A binder for this site on a VOC family protein from Gammaproteobacteria has to satisfy a chemically mixed surface. Its strands carry flexible methionines alongside tyrosine and histidine, which offer both flat rings and hydrogen-bonding groups, while glutamates lie in the neighboring loops. The problem is to cover the nonpolar atoms without stranding polar ones. Every structure and outcome here is computed, and none is measured.

Target sequence: MKIEPYLMFDGNCAEAFAYYAQHLGGKIVHTMKYSEAPEGEGCGPEYGDKVMHSMIVIDGHGLMGSDAMSSYCPYEKPRGISLALAPDSLAECERIFAALSDGGEVQMPLEKTFWAFRFGTCTDKFGISWMVNLEKEG

Starting binder, 72 residues with three helices: GPKGLTNEEVIYRAKALFAANPPAAVLQVKFFINEYEKLVKKYGLEEDKRTLRILKELLPKYKKRVEELKNQ

The predicted pose of the binder on its target:
């Protein structure tokens, strides 16, 4: 049994996964766009280049994602969940937090806490919430 | 299998997508049904016939859920 997060995006899933591949070292292993679906109900031309389903693998961990079809299910930004990253060094911790927070919103700046050498939280520019945690100076 | 997926991966992805994005799951299941109909016609493998049957059983269930969401 494995737990794999499914991330919903508002039209920018492909951009998000490319960004994660670049900055987190992930590899996009599968993508299917709405334009690949056969003729049928529920697929307007506005979704053509949007992601129906995609998967990225980051350090052996899979993340799935798709772009919402807002005519059926209005997109809502995620609430009450975050993806936690535990980099192995201060340099990687700082680099990753800077990349994920760029163009987004920082809730907790990347700083020392009583439980971690560095800890920070942000919502990235694609709407995904992250925690970056370096427990020990590494 | 289609898109380089095993039969188990196809079913897993269909169910995962249905949980997250039901309208997209209807479209994906239709795509896989078309692909598996071609594979069954060409090779006749029993594993592919079983997967096709499962996909055909999922489709009306998924369509029903989409109609429910449209009426909210």
């Amino acid at each position: 049994m494995k737990i794999e997060p499914y991330l919903m995006f508002d039209g920018n899933c492909a951009e998000a996964f490319a960004y994660y591949a670049q900055h987190l070292g992930g590899k996009i292993v599968h993508t299917m766009k709405y334009s690949e679906a056969p003729e049928g109900e529920g697929c307007g031309p506005e979704y053509g280049d949007k992601v129906m389903h995609s998967m990225i693998v980051i350090d052996g961990h899979g993340l799935m994602g798709s772009d919402a079809m807002s005519s059926y299910c209005p997109y809502e930004k995620p609430r009450g969940i975050s993806l936690a990253l535990a980099p192995d060094s201060l340099a990687e911790c700082e680099r990753i937090f800077a990349a994920l927070s760029d163009g987004g919103e920082v809730q907790m700046p990347l700083e020392k806490t009583f439980w971690a050498f560095r800890f920070g939280t942000c919502t990235d520019k694609f709407g995904i919430s992250w925690m970056v945690n370096l427990e020990k100076e590494g | 299998g289609p898109k380089g997926l095993t039969n188990e991966e196809v079913i897993y992805r269909a169910k995962a997508l249905f949980a997250a994005n039901p309208p997209a799951a209807v479209l994906q299941v239709k795509f896989f049904i078309n692909e598996y109909e071609k594979l069954v016609k060409k090779y006749g493998l029993e594993e592919d016939k079983r997967t096709l049957r499962i996909l055909k059983e999922l489709l009306p269930k998924y369509k029903k859920r989409v109609e429910e969401l449209k009426n909210q």

Each step makes replacements in the parent sequence, meaning the best binder so far, and is compared with it.

Step 1 combines Y12R in helix 1 with N21D in the following loop, and seems to diminish predicted affinity. In the parent, binder Tyr12 hydrogen-bonds to target Glu4 and rests on Met64. Binder Asn21 lies against target Met8 and hydrogen-bonds to Tyr34, Ser66 and the Asp67 backbone. The variant cannot be placed reliably. Aspartate lacks the amide's hydrogen-bond donor, which may matter, but Arg12 could also be responsible.

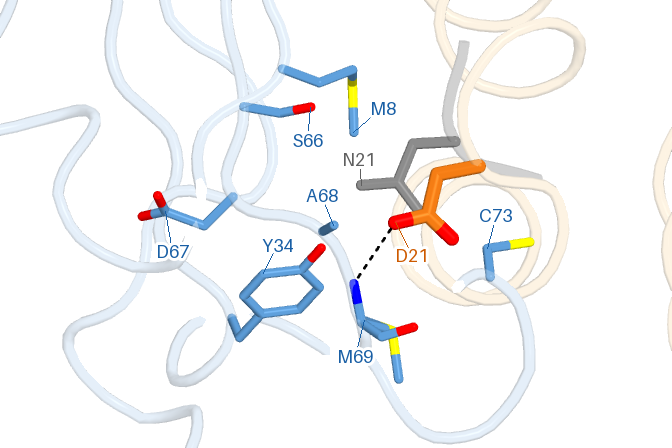
N21D near target Met8, Tyr34, Ser66 and Asp67, with the old side chain gray, the new one orange and target residues blue. Here and below, any dashes link polar atoms that lie close in one sampled model; the discussion ignores those that don't recur across predictions.

Step 2 makes L69S and K70E in helix 3, and predicted recognition of the target is about equal to the parent's. Ser69 gives up the leucine's contact with target Cys73, while Glu70 leans on target Tyr72 as lysine did. This edge appears tolerant even of charge reversal.

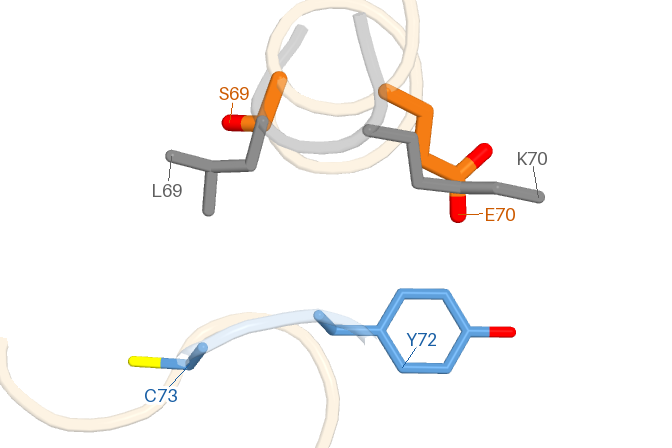
L69S and K70E beside target Tyr72 and Cys73.

Step 3's variant, A24K with L27A in helix 2, is predicted to show much weaker binding than the parent. In the parent, binder Ala24 sits against target Tyr34, and Leu27 fills a patch formed by target Tyr34, Ala37, Cys43, Met52 and Met69. No dependable complex emerges, so added bulk at 24 cannot be separated from lost bulk at 27.

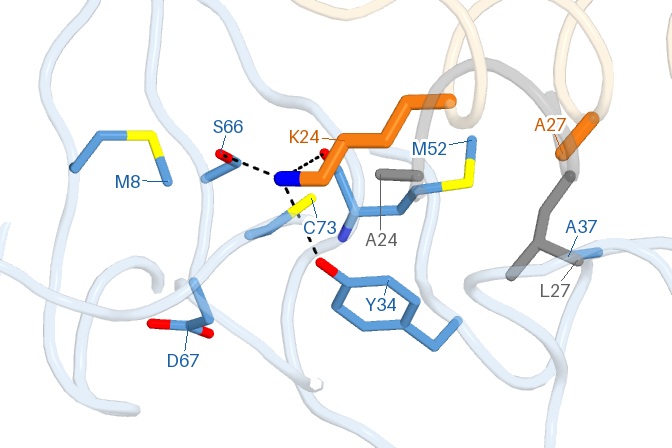
A24K and L27A near target Tyr34, Ala37 and Met52.

Step 4 pairs A24K with K63R and seems to reduce predicted affinity sharply. Again the binder finds no convincing placement. Its Lys63, in helix 3, has no lasting target contact, so suspicion falls on Lys24: a long, charged side chain probably cannot fit where alanine meets target Tyr34.

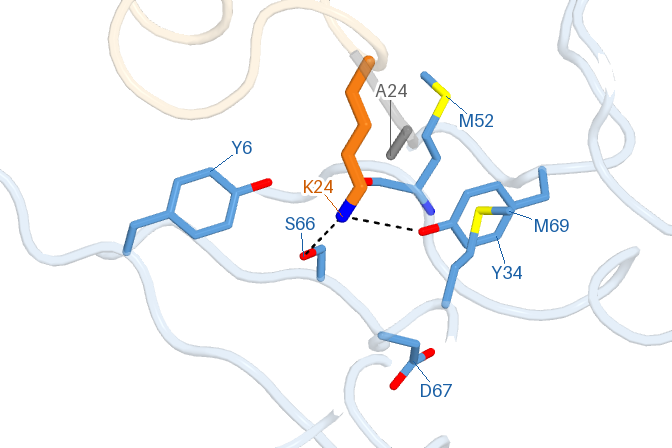
A24K near target Tyr34, Met52 and Ser66.

Step 5 introduces A20L and N21L, and modelled recognition is far poorer than the parent's. Binder Ala20, at the end of helix 1, normally touches target Tyr6. The variant's position is uncertain, but leucine could crowd that ring, and at 21 it cannot supply asparagine's side-chain hydrogen bonds.

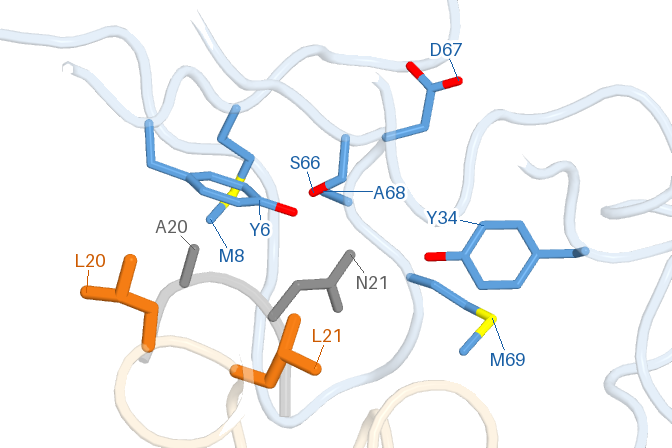
A20L and N21L near target Tyr6, Met8, Tyr34 and Ser66.

Step 6's variant, L27I with K63I, is expected to bind on par with the parent. Ile27 covers the same target patch as leucine, suggesting that branching matters little here. Binder position 63 stays out of contact, and binder Lys30 slips off target Pro38.

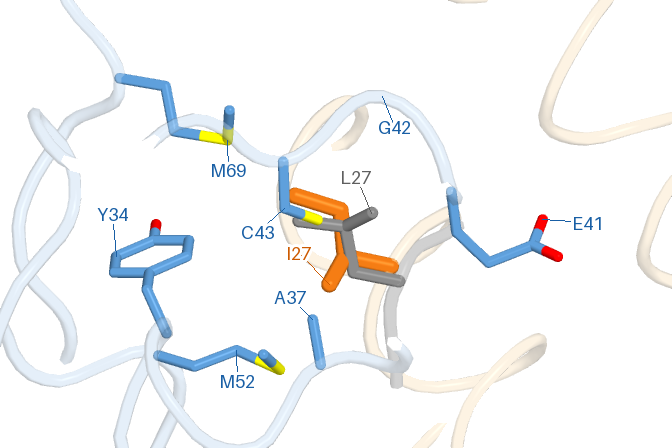
L27I among target Tyr34, Ala37, Cys43, Met52 and Met69.

Step 7, F31V with K63L, seems to leave predicted affinity intact. On helix 2, Val31 retains the phenylalanine's contact with target Met32, so a ring appears unnecessary. Binder Phe32 also reaches that methionine and Arg13 meets target Met55, possibly compensating. Leu63 makes no steady contact.

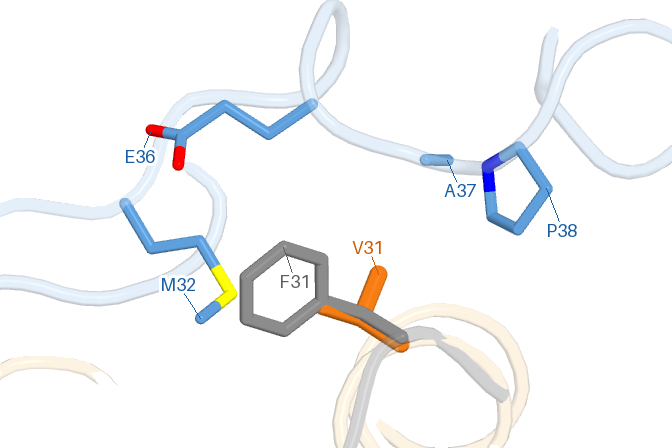
F31V beside target Met32 and Pro38.

Step 8 combines K3Y with N21L, and predicted recognition is much poorer. The parent's Lys3, in the opening loop, lies on target His30 and forms a salt bridge with Glu36, which tyrosine cannot do. No reliable complex is obtained. The recurrence of N21L suggests that losing the binder's amide is costly, though it is not tested alone.

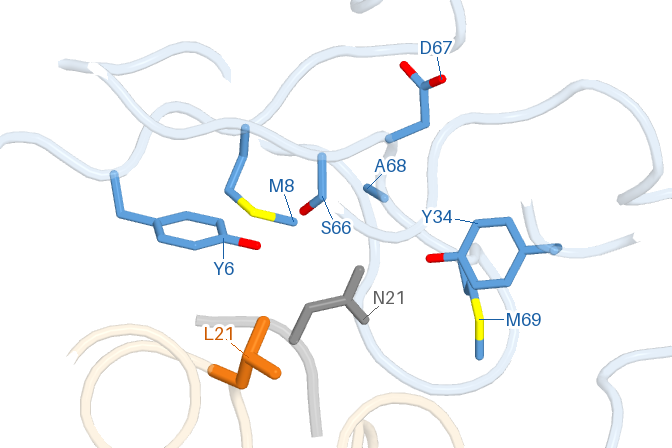
N21L near target Met8, Tyr34, Ser66 and Asp67.

Step 9's variant, K30R with L69R, is predicted to bind about as well as the parent. On helix 2, Arg30 preserves lysine's contact with target Pro38 and salt bridge to Glu41, as one expects of another long cation. Arg69 only grazes target Cys73, and binder Arg13 leaves target His30, with little net effect.

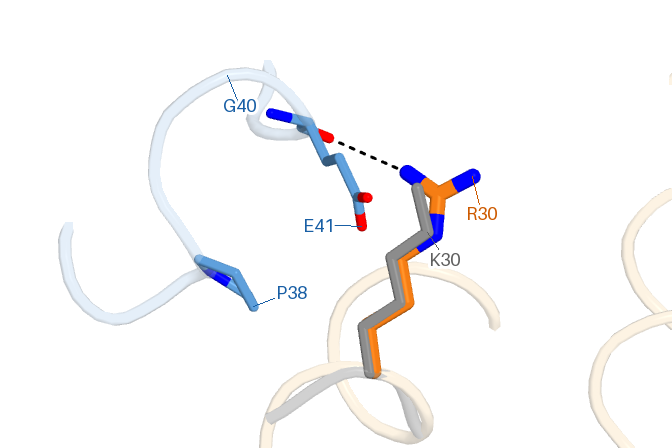
K30R beside target Pro38 and Glu41.

Step 10, Y12H with R13L in helix 1, seems to leave modelled affinity unchanged. His12 loses target Met64 and merely brushes Glu4. Leu13 still touches target His53, but lacks arginine's hydrogen bond to it and its contact with His30. Binder Phe32 gains target Met32. Those hydrogen bonds appear dispensable, and the starting design remains the parent.

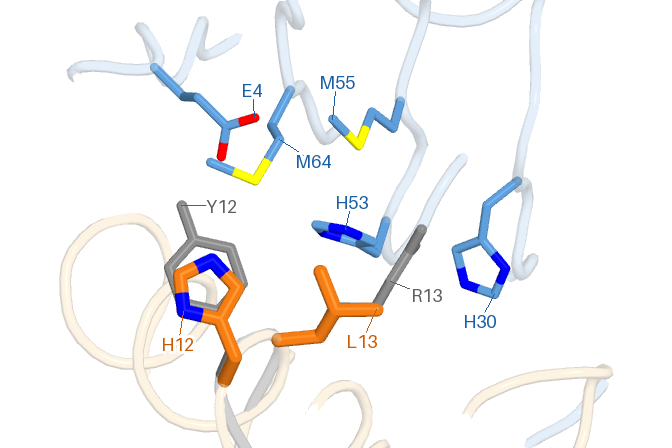
Y12H and R13L facing target Glu4, His30, His53 and Met64.

Step 11 makes L27A and Q28H in helix 2, and predicted recognition improves over the parent's. Ala27 keeps only target Met52 from the leucine's patch, and His28 touches Met52 as glutamine did. Binder Leu17 gains target His53, while Lys3 loses target His30 and Ala16 loses target Met64. These contacts do not readily explain the gain. Both replacements are carried forward, and this variant's tolerance of Ala27 further implicates Lys24 in step 3.

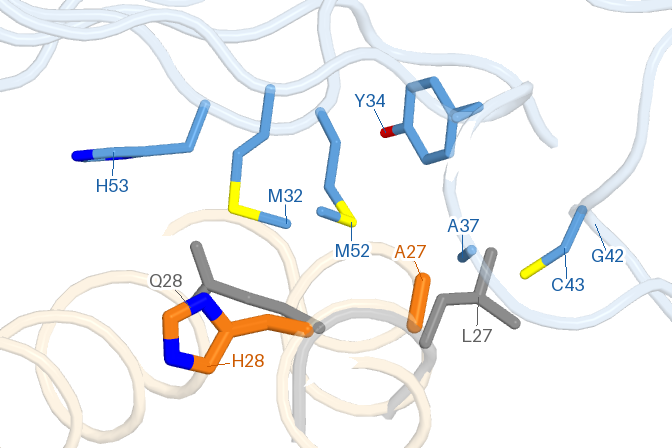
L27A and Q28H near target Tyr34, Met52 and His53.

Step 12's variant, R13Y with A24G, is expected to bind more strongly than the parent. Arg13 in this parent touches target His30, His53 and Met55. Tyr13 gives up the hydrogen bond to His53 but extends the coverage to Met64, plausibly because a broad ring suits histidines and methionines. Gly24 only skims target Tyr34 and Met52, perhaps easing a tight fit.

Binder Lys3 regains target His30 and hydrogen-bonds to the Thr31 backbone. Binder Ala16 regains target Met64, while Asn21 loses its bond to target Asp67. Both replacements join the parent sequence, with their contributions unresolved.

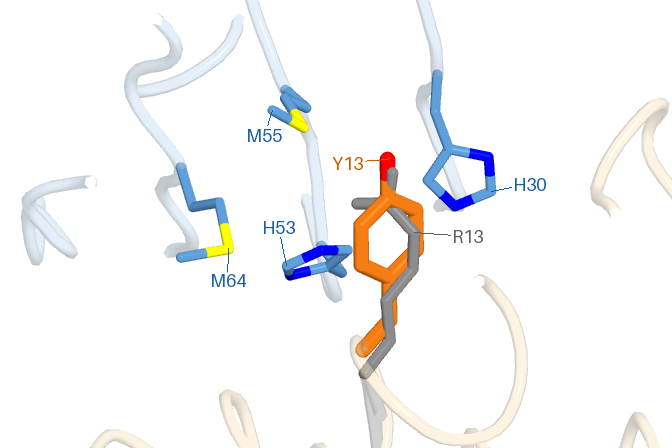
R13Y against target His30, His53, Met55 and Met64.

Step 13, A27L with K42E, seems to enhance predicted affinity. The restored leucine reaches beyond target Met52 to Tyr34, Ala37 and Cys43. Binder position 42, in helix 2, makes no steady contact as either residue. Refilling the nonpolar patch is the likelier explanation, although a charge effect remains possible. Both replacements are kept.

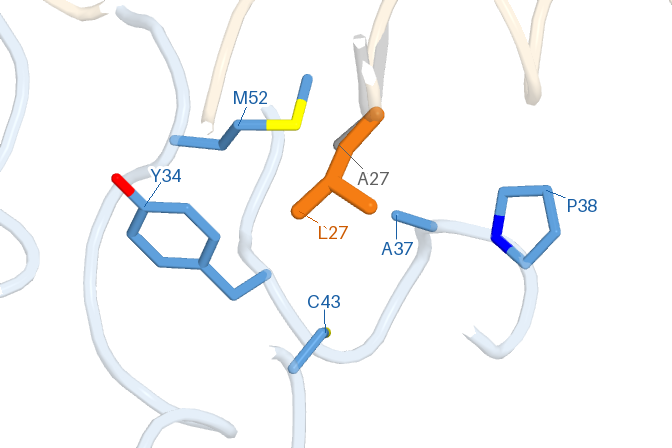
A27L among target Tyr34, Ala37, Cys43 and Met52.

Step 14 introduces N21R and P23M, and modelled recognition is far poorer than the parent's. Arg21 retains target Met8 and the Ser66 hydrogen bond and reaches Ala68, but loses the bond to Tyr34. At the start of helix 2, Met23 keeps proline's contact with target Tyr72 and trades Cys73 for Met69. Binder His28 leaves target Met52, and Val66 leaves target Tyr72. Arginine may be too long for the asparagine's niche.

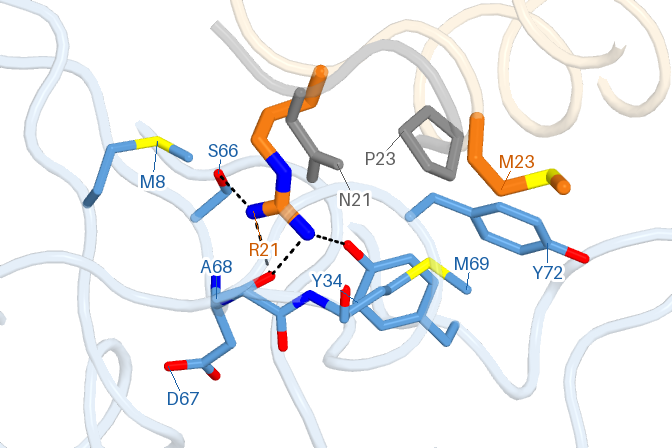
N21R and P23M near target Met8, Tyr34, Ser66, Met69 and Tyr72.

Step 15's variant, P23I with K30R, is expected to match the parent in binding. Ile23 touches target Met69 and Tyr72 much as methionine did, which points toward Arg21 as the previous step's problem. Lys30 only brushes the target loop in this parent, whereas Arg30 rests on Pro38, hydrogen-bonds to the Glu39 backbone and pairs with Glu41. Such exposed polar contacts may gain little over contact with water.

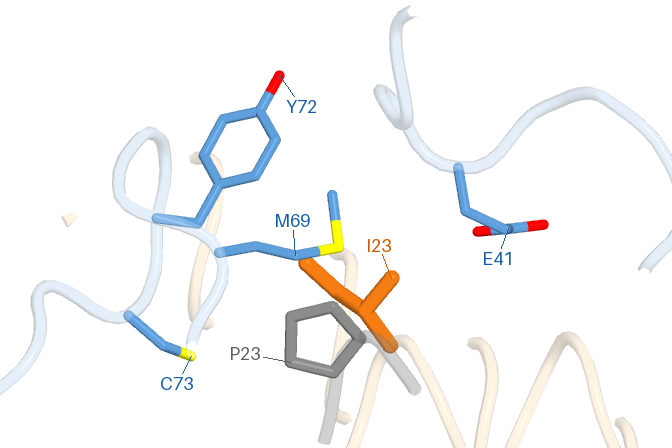
P23I near target Met69, Tyr72 and Cys73.

Step 16, A20D with P23W, seems to diminish predicted affinity greatly. Asp20 contacts target Met8 instead of Tyr6, putting a charge against a nonpolar side chain. Trp23 spans target Met69, Tyr72 and Cys73, but binder Val66 and Lys70 both lose that tyrosine. Either the charge or the bulky ring could be responsible.

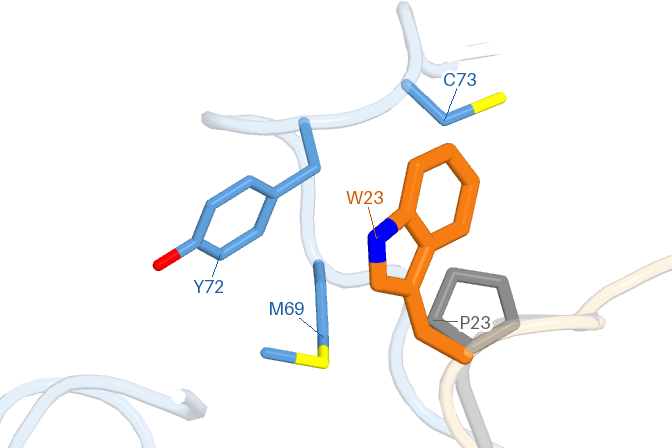
P23W against target Met69, Tyr72 and Cys73.

Step 17 makes Y13T and A20L, and predicted recognition is much poorer than the parent's. Thr13 keeps only target His53 from the tyrosine's patch. Leu20 touches target Met8 as well as Tyr6, yet binder Tyr12 loses its hydrogen bond to target Glu4, and His28 loses target Met52. Leucine may wedge the surfaces apart, though the missing ring could matter as much.

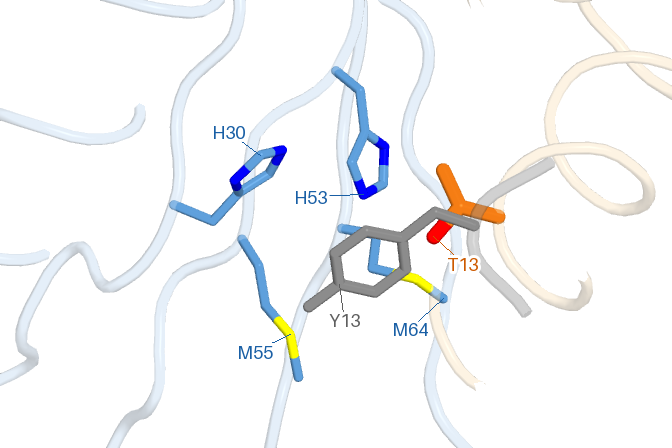
Y13T facing target His30, His53, Met55 and Met64.

The best design overall comes from step 13. It carries R13Y, A24G, Q28H and K42E, has a confidently modelled interface, and is predicted to bind far better than the start.

Final sequence: GPKGLTNEEVIYYAKALFAANPPGAVLHVKFFINEYEKLVKEYGLEEDKRTLRILKELLPKYKKRVEELKNQ

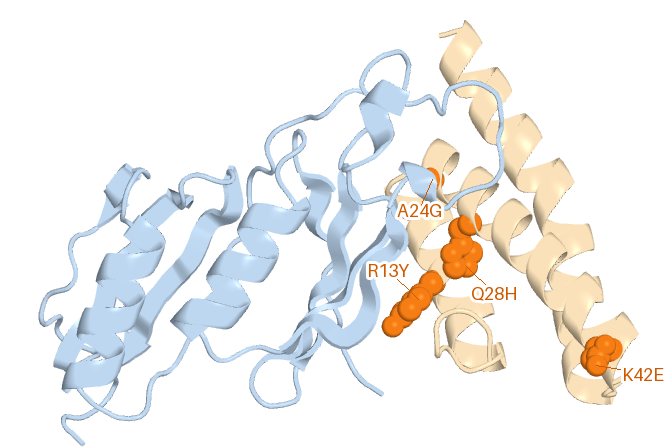
The final complex, with the target pale blue, the binder pale orange and side chains that differ from the start as orange spheres.

For this target, the predictions favor tyrosine at binder position 13, spread over target His30, His53, Met55 and Met64, and leucine or isoleucine at 27, against target Tyr34, Ala37, Cys43 and Met52. They favor small residues at binder positions 20 and 24, facing target Tyr6 and Tyr34, and asparagine at 21, hydrogen-bonded to target Tyr34 and Ser66. Binder His28 on target Met52 belongs to the preferred combination, while binder positions 30, 31, 63, 69 and 70 appear more permissive.

The predictions disfavor lysine at 24, leucine or aspartate at 20, and aspartate, leucine or arginine at 21, and they suggest caution with tryptophan at 23. Since every replacement is tested in a pair, these preferences are inferences, best supported where the same position is implicated repeatedly.